The starting design is an antibody Fv modelled against diadenosine hexaphosphate hydrolase from Deinococcus.

Target sequence: MNAVLGAGGLVFSDQNQVLIVQYQDGSWTYPKGHIEEHEEMEVTACREVLEEAGVEATIERKLGVSQYVNHKGIPREIHWFVMRAASTEVQLEDTFRAGGFYEPGEALGLLNFEEDRQLLREAIGLQEA

Starting design: VH: EVQLVESGGGLVQPGGSLRLSCAASGYTFSGRAINWVRQAPGKGLEWVGWIEIGSGSPTYAADFKRRFTFSLDTSKSTAYLQMNSLRAEDTAVYYCAKGYIRYSGGKRIEHVWGQGTLVTVSS VL: DIQLTQSPSSLSASVGDRVTITCSASQDVQIHVNWYQQKPGKAPKVLIYFASILQSGVPSRFSGSGSGTDFTLTISSLQPEDFATYYCQQTFGPPRTFGQGTKVEIK

Computed backbone of the complex, before any changes:
């Protein structure tokens, strides 16, 4: 079974805070979603950040790919981008109970999965270079 | 169902001042920015700037920064454009515009524009 | 500031024609381009955002493509209600500049 493709973003403000969102179950994540038919993954990342968090963001670089199997046994492949937003105002999709821009150290404490923490660490290290 | 209505346009002499209003309805007045765009008669569209609703932080195109000021009254769901030291070249229809995300019936962005208010600067 | 140049400035076409309008940015704006339709005496109406995403309620004969500096709006089969002026706008960064417009007239 081929992996279902998605894209999302680690979105940074001009003050280098990172956008994270909280599901109703309390878990924290980055905005992401399915790549629509005939859609480039960069468009998906921008669209999902806008739709899920109300944030208009631009891409700085490709960060990496996450691969996992979801609770339905479906393999997923998520393409991640480092993104920048000049405005930090959010409008959260109903699936999220909280979200916004957080200091990276605080975000590392909130994120529930090691894979998501590793994405942030890699993003911060690349920004230092 | 989300609507924006501009008002406050009219005839003003060069050097004068005018305040435009952009009243929002059909939606909670929160999140995302109110954009201001103008169009001189027979000309193209020109971005004037935006104001973020939550923070009140404005961003202006360079030509307007000294003469135009954005503000908000959130209790009235209204954005304002204060124009000072008006010149003949400021004659235009002024629009406000906002994007918002609608979640019922599937996620999508909606783009709403007002119908505009005419400002005429003439001696 | 990022300048957008539309081509052509105007065109004449018949109902049923395929119409193509281009927008060229003075620097890389990625996919951050909107397309608008404007009829005389009316506010602009968004057709396309993020270069290629069709706004809800816009007929499927409209499509957008491009990334970087070169963008295209296509009307696959022109209808009587499509005679209007079309603008591109970059949303990559402020000021969110517009192209000069393309007027589509009946032949």
């Amino acid at each position: 079974m081929n992996a279902v493709l998605g894209a999302g973003g680690l979105v940074f403000s001009d003050q280098n805070q990172v956008l994270i969102v909280q599901y109703q179950d309390g878990s924290w994540t980055y905005p992401k979603g399915h790549i629509e038919e005939h859609e480039e993954m960069e468009v998906t990342a921008c669209r999902e950040v806008l739709e899920e968090a109300g944030v208009e963001a631009t891409i700085e670089r490709k960060l990496g790919v996450s691969q996992y199997v979801n609770h339905k046994g479906i393999p997923r492949e998520i393409h991640w981008f480092v993104m920048r937003a000049a405005s930090t105002e959010v409008q959260l999709e109903d699936t999220f109970r909280a979200g916004g821009f957080y200091e990276p150290g605080e975000a590392l404490g909130l994120l529930n999965f090691e894979e998501d923490r590793q994405l942030l660490r890699e993003a911060i290290g690349l920004q230092e270079a | 169902e989300v609507q924006l209505v501009e008002s406050g346009g009219g005839l003003v002499q060069p050097g004068g001042s005018l305040r435009l209003s952009c009243a929002a309805s059909g939606y909670t007045f929160s999140g995302r920015a109110i954009n201001w765009v103008r169009q001189a008669p027979g000309k193209g569209l020109e971005w004037v700037g935006w104001i973020e609703i939550g923070s009140g932080s404005p961003t202006y195109a360079a030509d307007f920064k000294r003469r135009f000021t954005f503000s908000l009254d959130t209790s009235k769901s209204t954005a304002y454009l204060q124009m000072n030291s008006l010149r003949a070249e400021d004659t235009a229809v002024y629009y406000c515009a906002k994007g918002y995300i609608r979640y019922s019936g599937g996620k999508r962005i909606e783009h709403v524009w007002g119908q505009g208010t005419l400002v005429t600067v003439s001696s | 500031d990022i300048q957008l140049t539309q081509s052509p400035s105007s065109l004449s076409a018949s109902v049923g024609d395929r119409v193509t309008i281009t927008c060229s940015a003075s620097q890389d704006v990625q996919i951050h381009v909107n397309w608008y339709q404007q009829k005389p005496g009316k506010a602009p109406k968004v057709l396309i955002y993020f270069a290629s995403i069709l706004q809800s309620g816009v007929p499927s004969r409209f499509s957008g493509s491009g990334s970087g500096t070169d963008f295209t709006l296509t009307i696959s089969s022109l209808q009587p209600e499509d005679f209007a002026t079309y603008y591109c706008q970059q949303t990559f960064g402020p000021p969110r500049t517009f192209g000069q417009g393309t007027k589509v007239e009946i032949k």

All structures and binding outcomes here are computed predictions, with no affinity measurements behind them. Binder residues carry H: for the heavy chain or L: for the light chain, and target residues have no prefix. Numbering is sequential along each chain and follows no antibody scheme.

The light chain rests on a target helix and a nearby strand. L:Ile31, L:Phe50 and L:Ile53 together cover Val43, Cys46, Arg47 and Leu50 on the helix, while L:Gln30, L:His32 and L:Phe92 meet the strand at Thr58 and Ile59. The heavy chain faces a more acidic surface, with CDR-H2 beside Glu89 and CDR-H3 reaching Glu51 and Glu93. H:Arg32 and L:Arg96 both form salt bridges with Glu56. Each variant is built on the best design so far, called the template, and compared with it.

Variant 1 changes L:Ile53 to Asn and gives a large predicted loss. In CDR-L2, the isoleucine lies against Val43 and Arg47. Asparagine is similar in size but polar, so it probably makes a poor partner for the valine and the hydrocarbon stem of the arginine. The variant cannot be placed reliably on the target, leaving its contacts unknown.

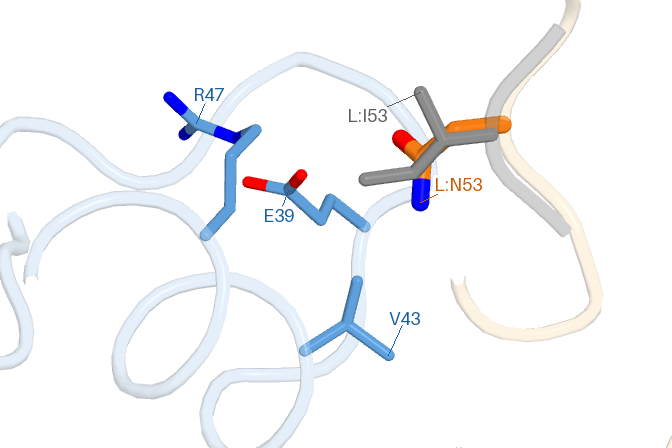
L:Ile53 to Asn is overlaid on the template's pose, with the old side chain gray, the new one orange, and target Glu39, Val43 and Arg47 blue. Each close-up shows one of several predicted models, with close polar atoms joined by dashes; the text goes by what most predictions agree on, which may be fewer bonds.

Variant 2, H:Arg108 to Lys, brings a predicted gain. Neither side chain keeps a steady hold on the target from this CDR-H3 position, and the positive charge is retained. Elsewhere, the backbone hydrogen bonds linking H:Ile53 with Glu89 and L:His32 with Ala57 disappear, as does the packing of H:Ile101 against Gln91. These contacts do not explain the gain. The variant becomes the template.

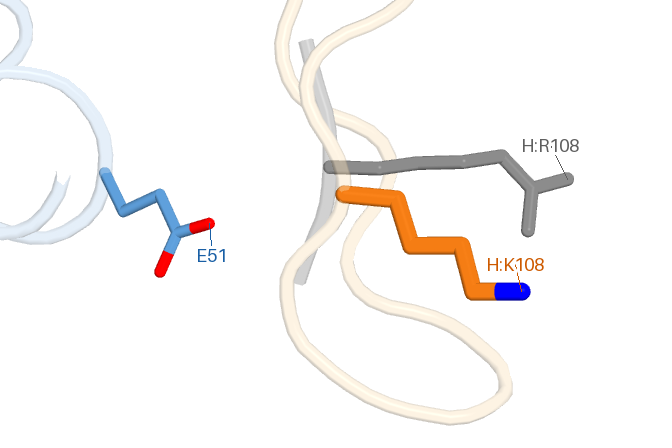
H:Arg108 to Lys is shown with target Glu51.

Changing H:Ile109 to Tyr in variant 3 leads to a predicted loss. This CDR-H3 isoleucine sits against both Leu50 and Glu51, whereas tyrosine keeps only Leu50. A broad, flat ring may follow this part of the helix less closely than a branched aliphatic group. The isoleucine stays.

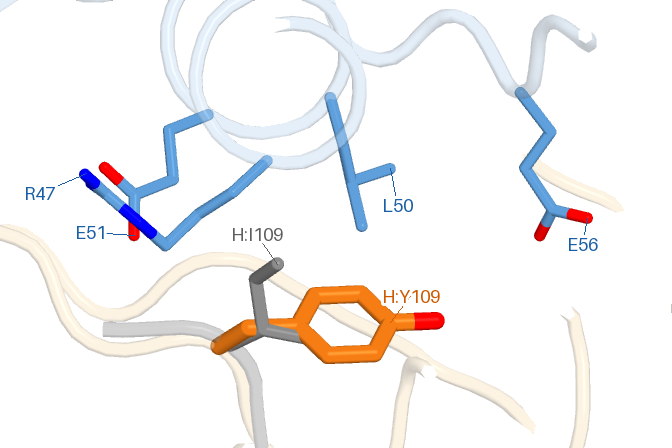
H:Ile109 to Tyr appears beside target Arg47, Leu50, Glu51 and Glu56.

Variant 4 combines H:Gly31 to Ala with L:Ile31 to Val, and predicted binding is essentially unchanged. In CDR-H1, glycine grazes Glu89 and Gln91, and alanine grazes only Gln91. In CDR-L1, the shorter valine retains the packing against Val43 but gives up Cys46. These small edits appear tolerated together, but neither is carried forward.

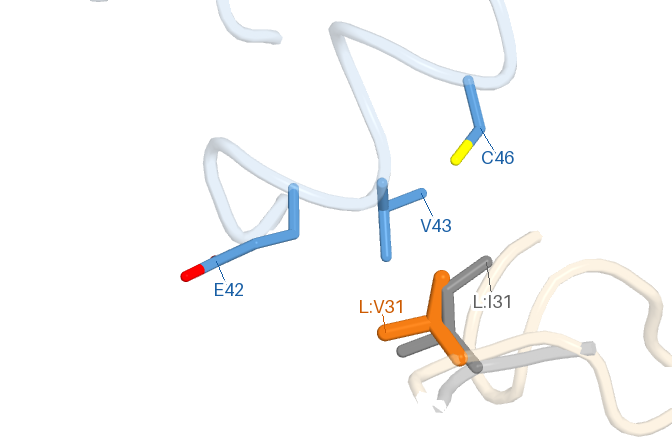
L:Ile31 to Val is drawn with target Glu42, Val43 and Cys46.

In variant 5, H:Glu52 to His and L:Phe50 to Leu together produce a large predicted loss. The template's glutamate hydrogen-bonds to Ser87, despite lying near the like-charged Glu89, and its phenylalanine spans Cys46, Arg47 and Leu50. No dependable pose emerges for the variant. Any relief of charge repulsion may be outweighed by a lost hydrogen bond or reduced cover of the helix, but the effects cannot be separated. Both edits are dropped.

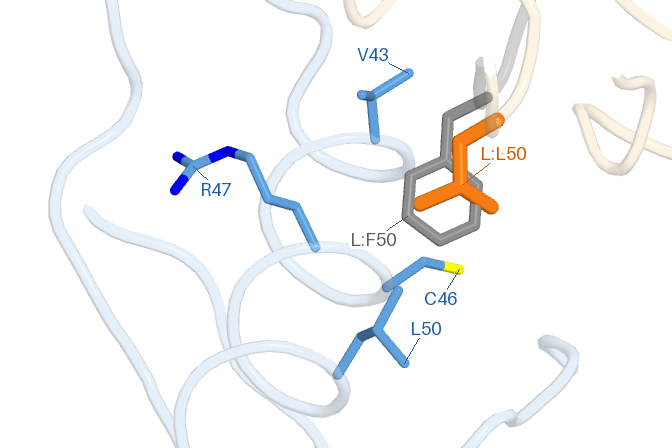
L:Phe50 to Leu is shown among target Val43, Cys46, Arg47 and Leu50.

Variant 6 takes H:Gly105 to Pro, with a predicted loss. Neither residue makes lasting contact with the target, so the contacts offer no explanation. Proline restricts the backbone and could alter the shapes available to CDR-H3. The template is unchanged.

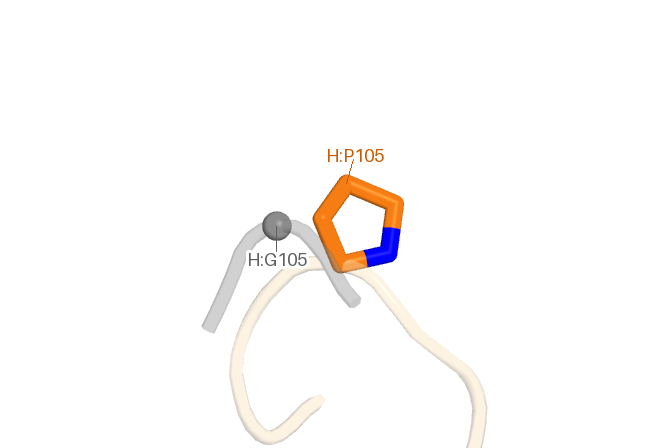
H:Gly105 to Pro is shown with no target residue near enough to draw.

For variant 7, H:Ile53 to His, the result is a predicted loss. Both residues merely brush Glu89 from CDR-H2, and H:Arg32 gains a hydrogen bond to Gln91. The cause of the loss is not evident from these contacts, and the edit is not kept.

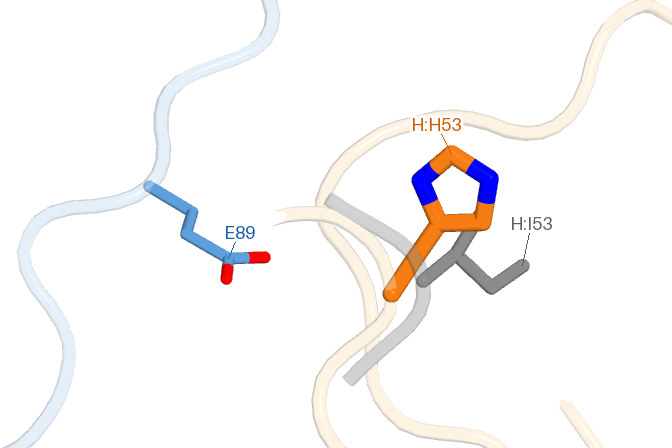
H:Ile53 to His appears next to target Glu89.

Variant 8 pairs H:Tyr103 to Ala with L:Ile53 to Asp and shows a large predicted loss. In the template, the tyrosine rests on Glu93 and the isoleucine on Val43 and Arg47, but the variant's placement is uncertain. Although aspartate could in principle pair with Arg47, burying a charge beside Val43 is probably costly. That reading agrees with the asparagine result, though removing the tyrosine ring may also contribute. Neither edit is retained.

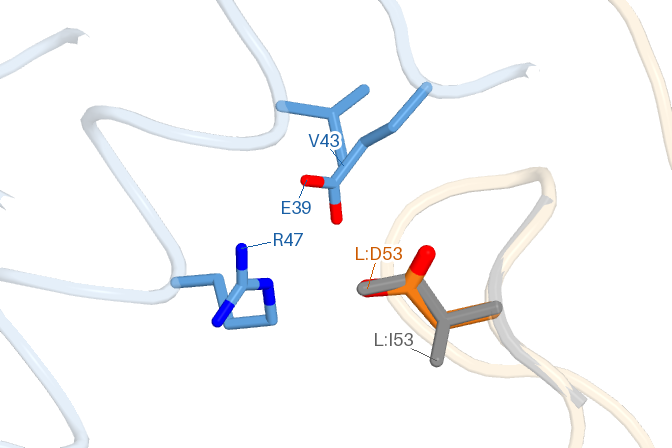
L:Ile53 to Asp is laid onto the template's pose beside target Glu39, Val43 and Arg47.

With L:His32 to Leu, variant 9 incurs a large predicted loss. The CDR-L1 histidine touches Cys46 and Thr58, bridging helix and strand, and no reliable complex is obtained with leucine. The site may need a flat ring or polar atoms, which leucine lacks. Histidine remains.

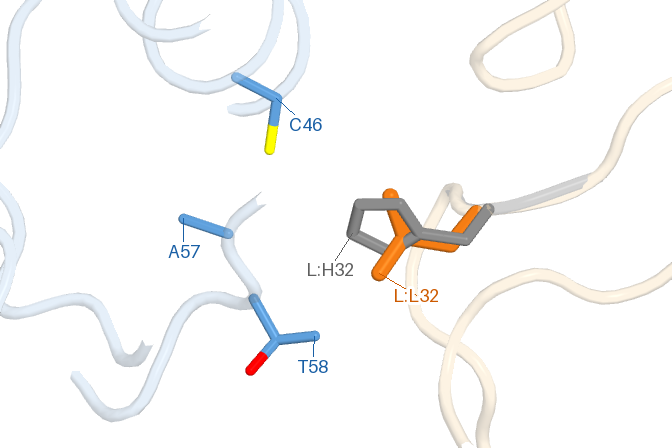
L:His32 to Leu is drawn with target Cys46, Ala57 and Thr58.

Variant 10 changes L:Phe92 to Gly, and the predicted loss is large. The CDR-L3 ring lies against Thr58, which glycine hardly reaches. Lost packing is a likely cause, perhaps compounded by a more flexible loop. The template keeps phenylalanine.

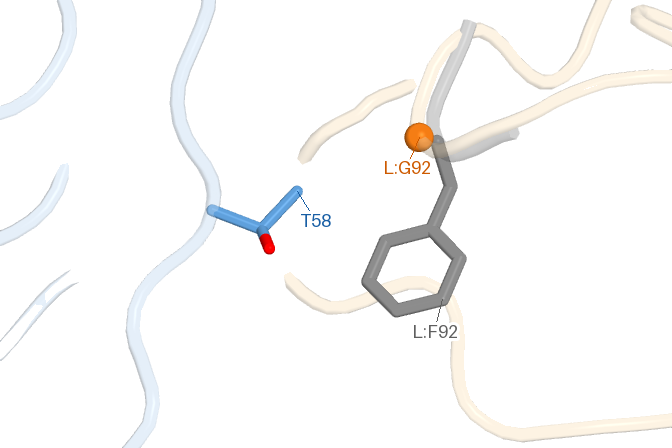
L:Phe92 to Gly is shown opposite target Thr58.

H:Lys107 to Tyr and L:Gln30 to Asp make up variant 11, which gives a large predicted loss. The template's lysine forms salt bridges with Glu48, Glu51, Glu52 and Glu93, while its glutamine lies against Ile59 and hydrogen-bonds to that residue's backbone. The new contacts cannot be assigned with confidence. Tyrosine removes a charge suited to the acidic cluster, and aspartate is shorter than glutamine and lacks its amide donor. Either edit could be responsible, and both are discarded.

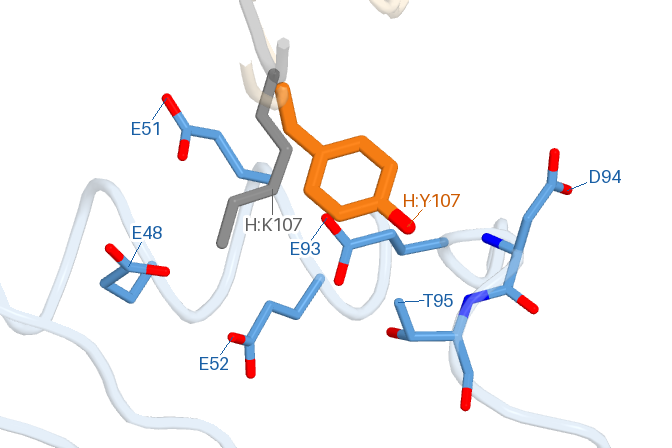
H:Lys107 to Tyr is overlaid on the template's pose near target Glu48, Glu51, Glu52, Glu93 and Asp94.

Variant 12 joins L:Ser52 to Trp with L:Phe92 to Asn, and a large predicted loss follows. Beforehand, the serine only skims Val43 and the phenylalanine covers Thr58; afterwards, the complex has no well-defined arrangement. Tryptophan might crowd the helix, but the glycine result at L:92 suggests that losing the ring could be enough. The template takes neither edit.

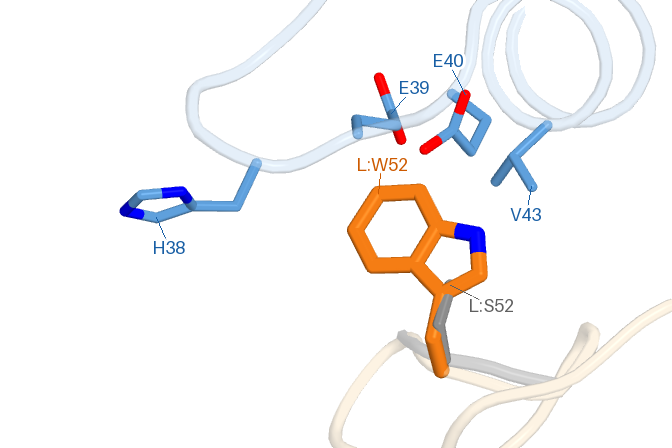
L:Ser52 to Trp is laid onto the template's pose with target His38, Glu39, Glu40 and Val43.

Variant 13, H:Arg32 to Gly, leaves predicted binding about level. The arginine's packing against Leu50 and salt bridge with Glu56 give way to glancing contact with Glu89 and Gln91. Meanwhile, H:Tyr100 settles against Gly54 and H:Arg102 against Glu93, so CDR-H3 may compensate for what CDR-H1 gives up. The template retains arginine.

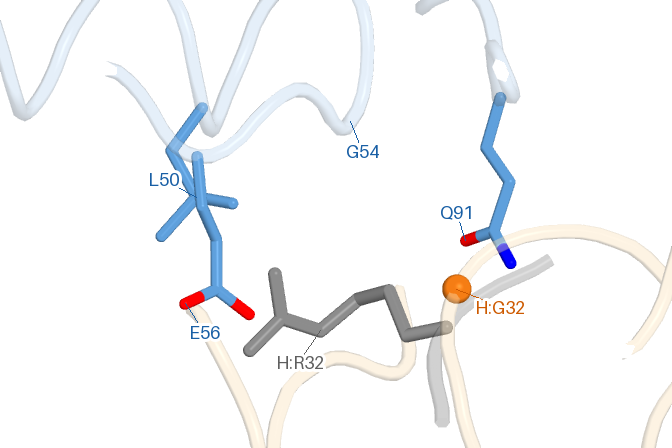
H:Arg32 to Gly appears with target Leu50, Gly54, Glu56 and Gln91.

Taking H:Ile109 to Arg in variant 14 causes a large predicted loss. Like tyrosine, arginine keeps the packing against Leu50 but loses Glu51, and it forms no salt bridge with that glutamate. Both results suggest that compact nonpolar shape matters more here than a complementary charge. The edit is set aside.

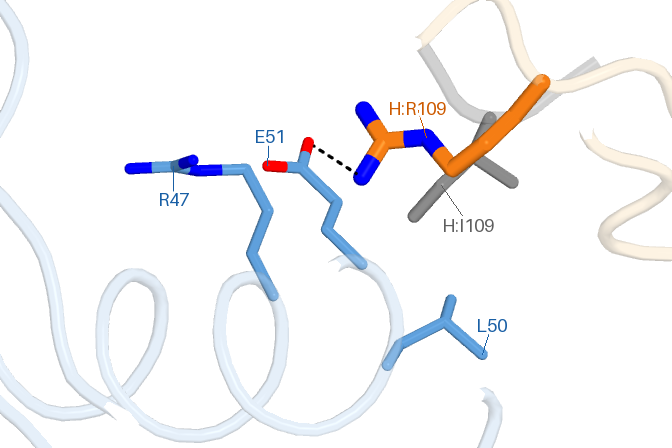
H:Ile109 to Arg is drawn beside target Arg47, Leu50 and Glu51.

Variant 15 combines H:Tyr103 to Arg with H:Gly105 to Pro and yields a predicted gain. Tyrosine's packing against Glu93 is replaced by a salt bridge from arginine to Asp94, while proline, like glycine, has no stable target contact. Because proline alone gives a loss, the new charge pair on this acidic loop is a plausible source of the gain. However, arginine is never tested alone, and the edits may depend on each other. Both are carried forward.

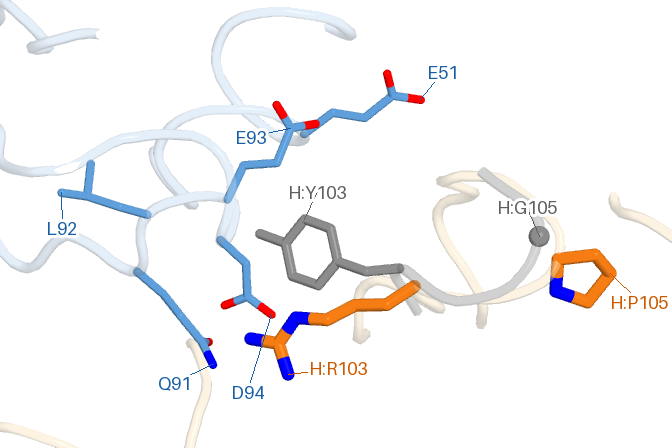
H:Tyr103 to Arg and H:Gly105 to Pro are shown with target Glu51, Gln91, Leu92, Glu93 and Asp94.

Variant 15 is the best design overall, carrying H:Tyr103 to Arg, H:Gly105 to Pro and H:Arg108 to Lys. It shows a large predicted gain over the start, and its interface is modelled with confidence.

Final design: VH: EVQLVESGGGLVQPGGSLRLSCAASGYTFSGRAINWVRQAPGKGLEWVGWIEIGSGSPTYAADFKRRFTFSLDTSKSTAYLQMNSLRAEDTAVYYCAKGYIRRSPGKKIEHVWGQGTLVTVSS VL: DIQLTQSPSSLSASVGDRVTITCSASQDVQIHVNWYQQKPGKAPKVLIYFASILQSGVPSRFSGSGSGTDFTLTISSLQPEDFATYYCQQTFGPPRTFGQGTKVEIK

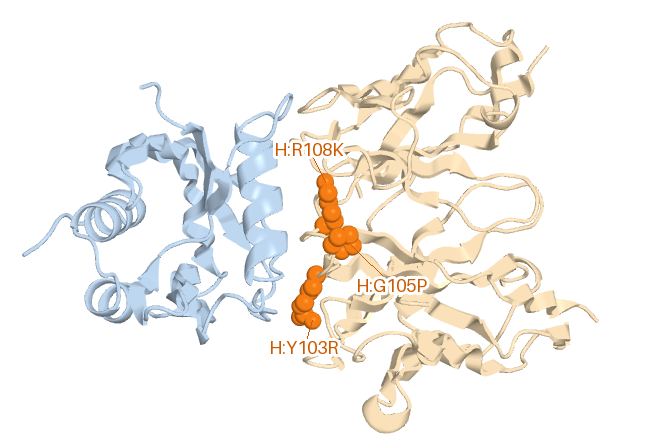
The whole final complex is shown with the target pale blue, the binder pale orange, and side chains that differ from the start as orange spheres.

Against this target, the predictions favor close packing on the helix and strand, with positive charge facing the acidic loops. On the helix, they favor branched nonpolar side chains at L:53 and H:109, alongside L:Phe50, which is edited only in a pair. At Thr58, they favor the rings of L:His32 and L:Phe92. In the final model, H:Arg103 pairs with Asp94, H:Lys107 with Glu93 and L:Arg96 with Glu56, while H:Glu52 and L:Gln30 hydrogen-bond to Ser87 and the Ile59 backbone, although none of these contributions is isolated. H:31, H:32 and L:31 appear tolerant of the edits tried. The predictions disfavor small polar or acidic groups at L:53, removal of the rings at L:32 or L:92, long or bulky side chains at H:109, histidine at H:53, and proline introduced alone at H:105.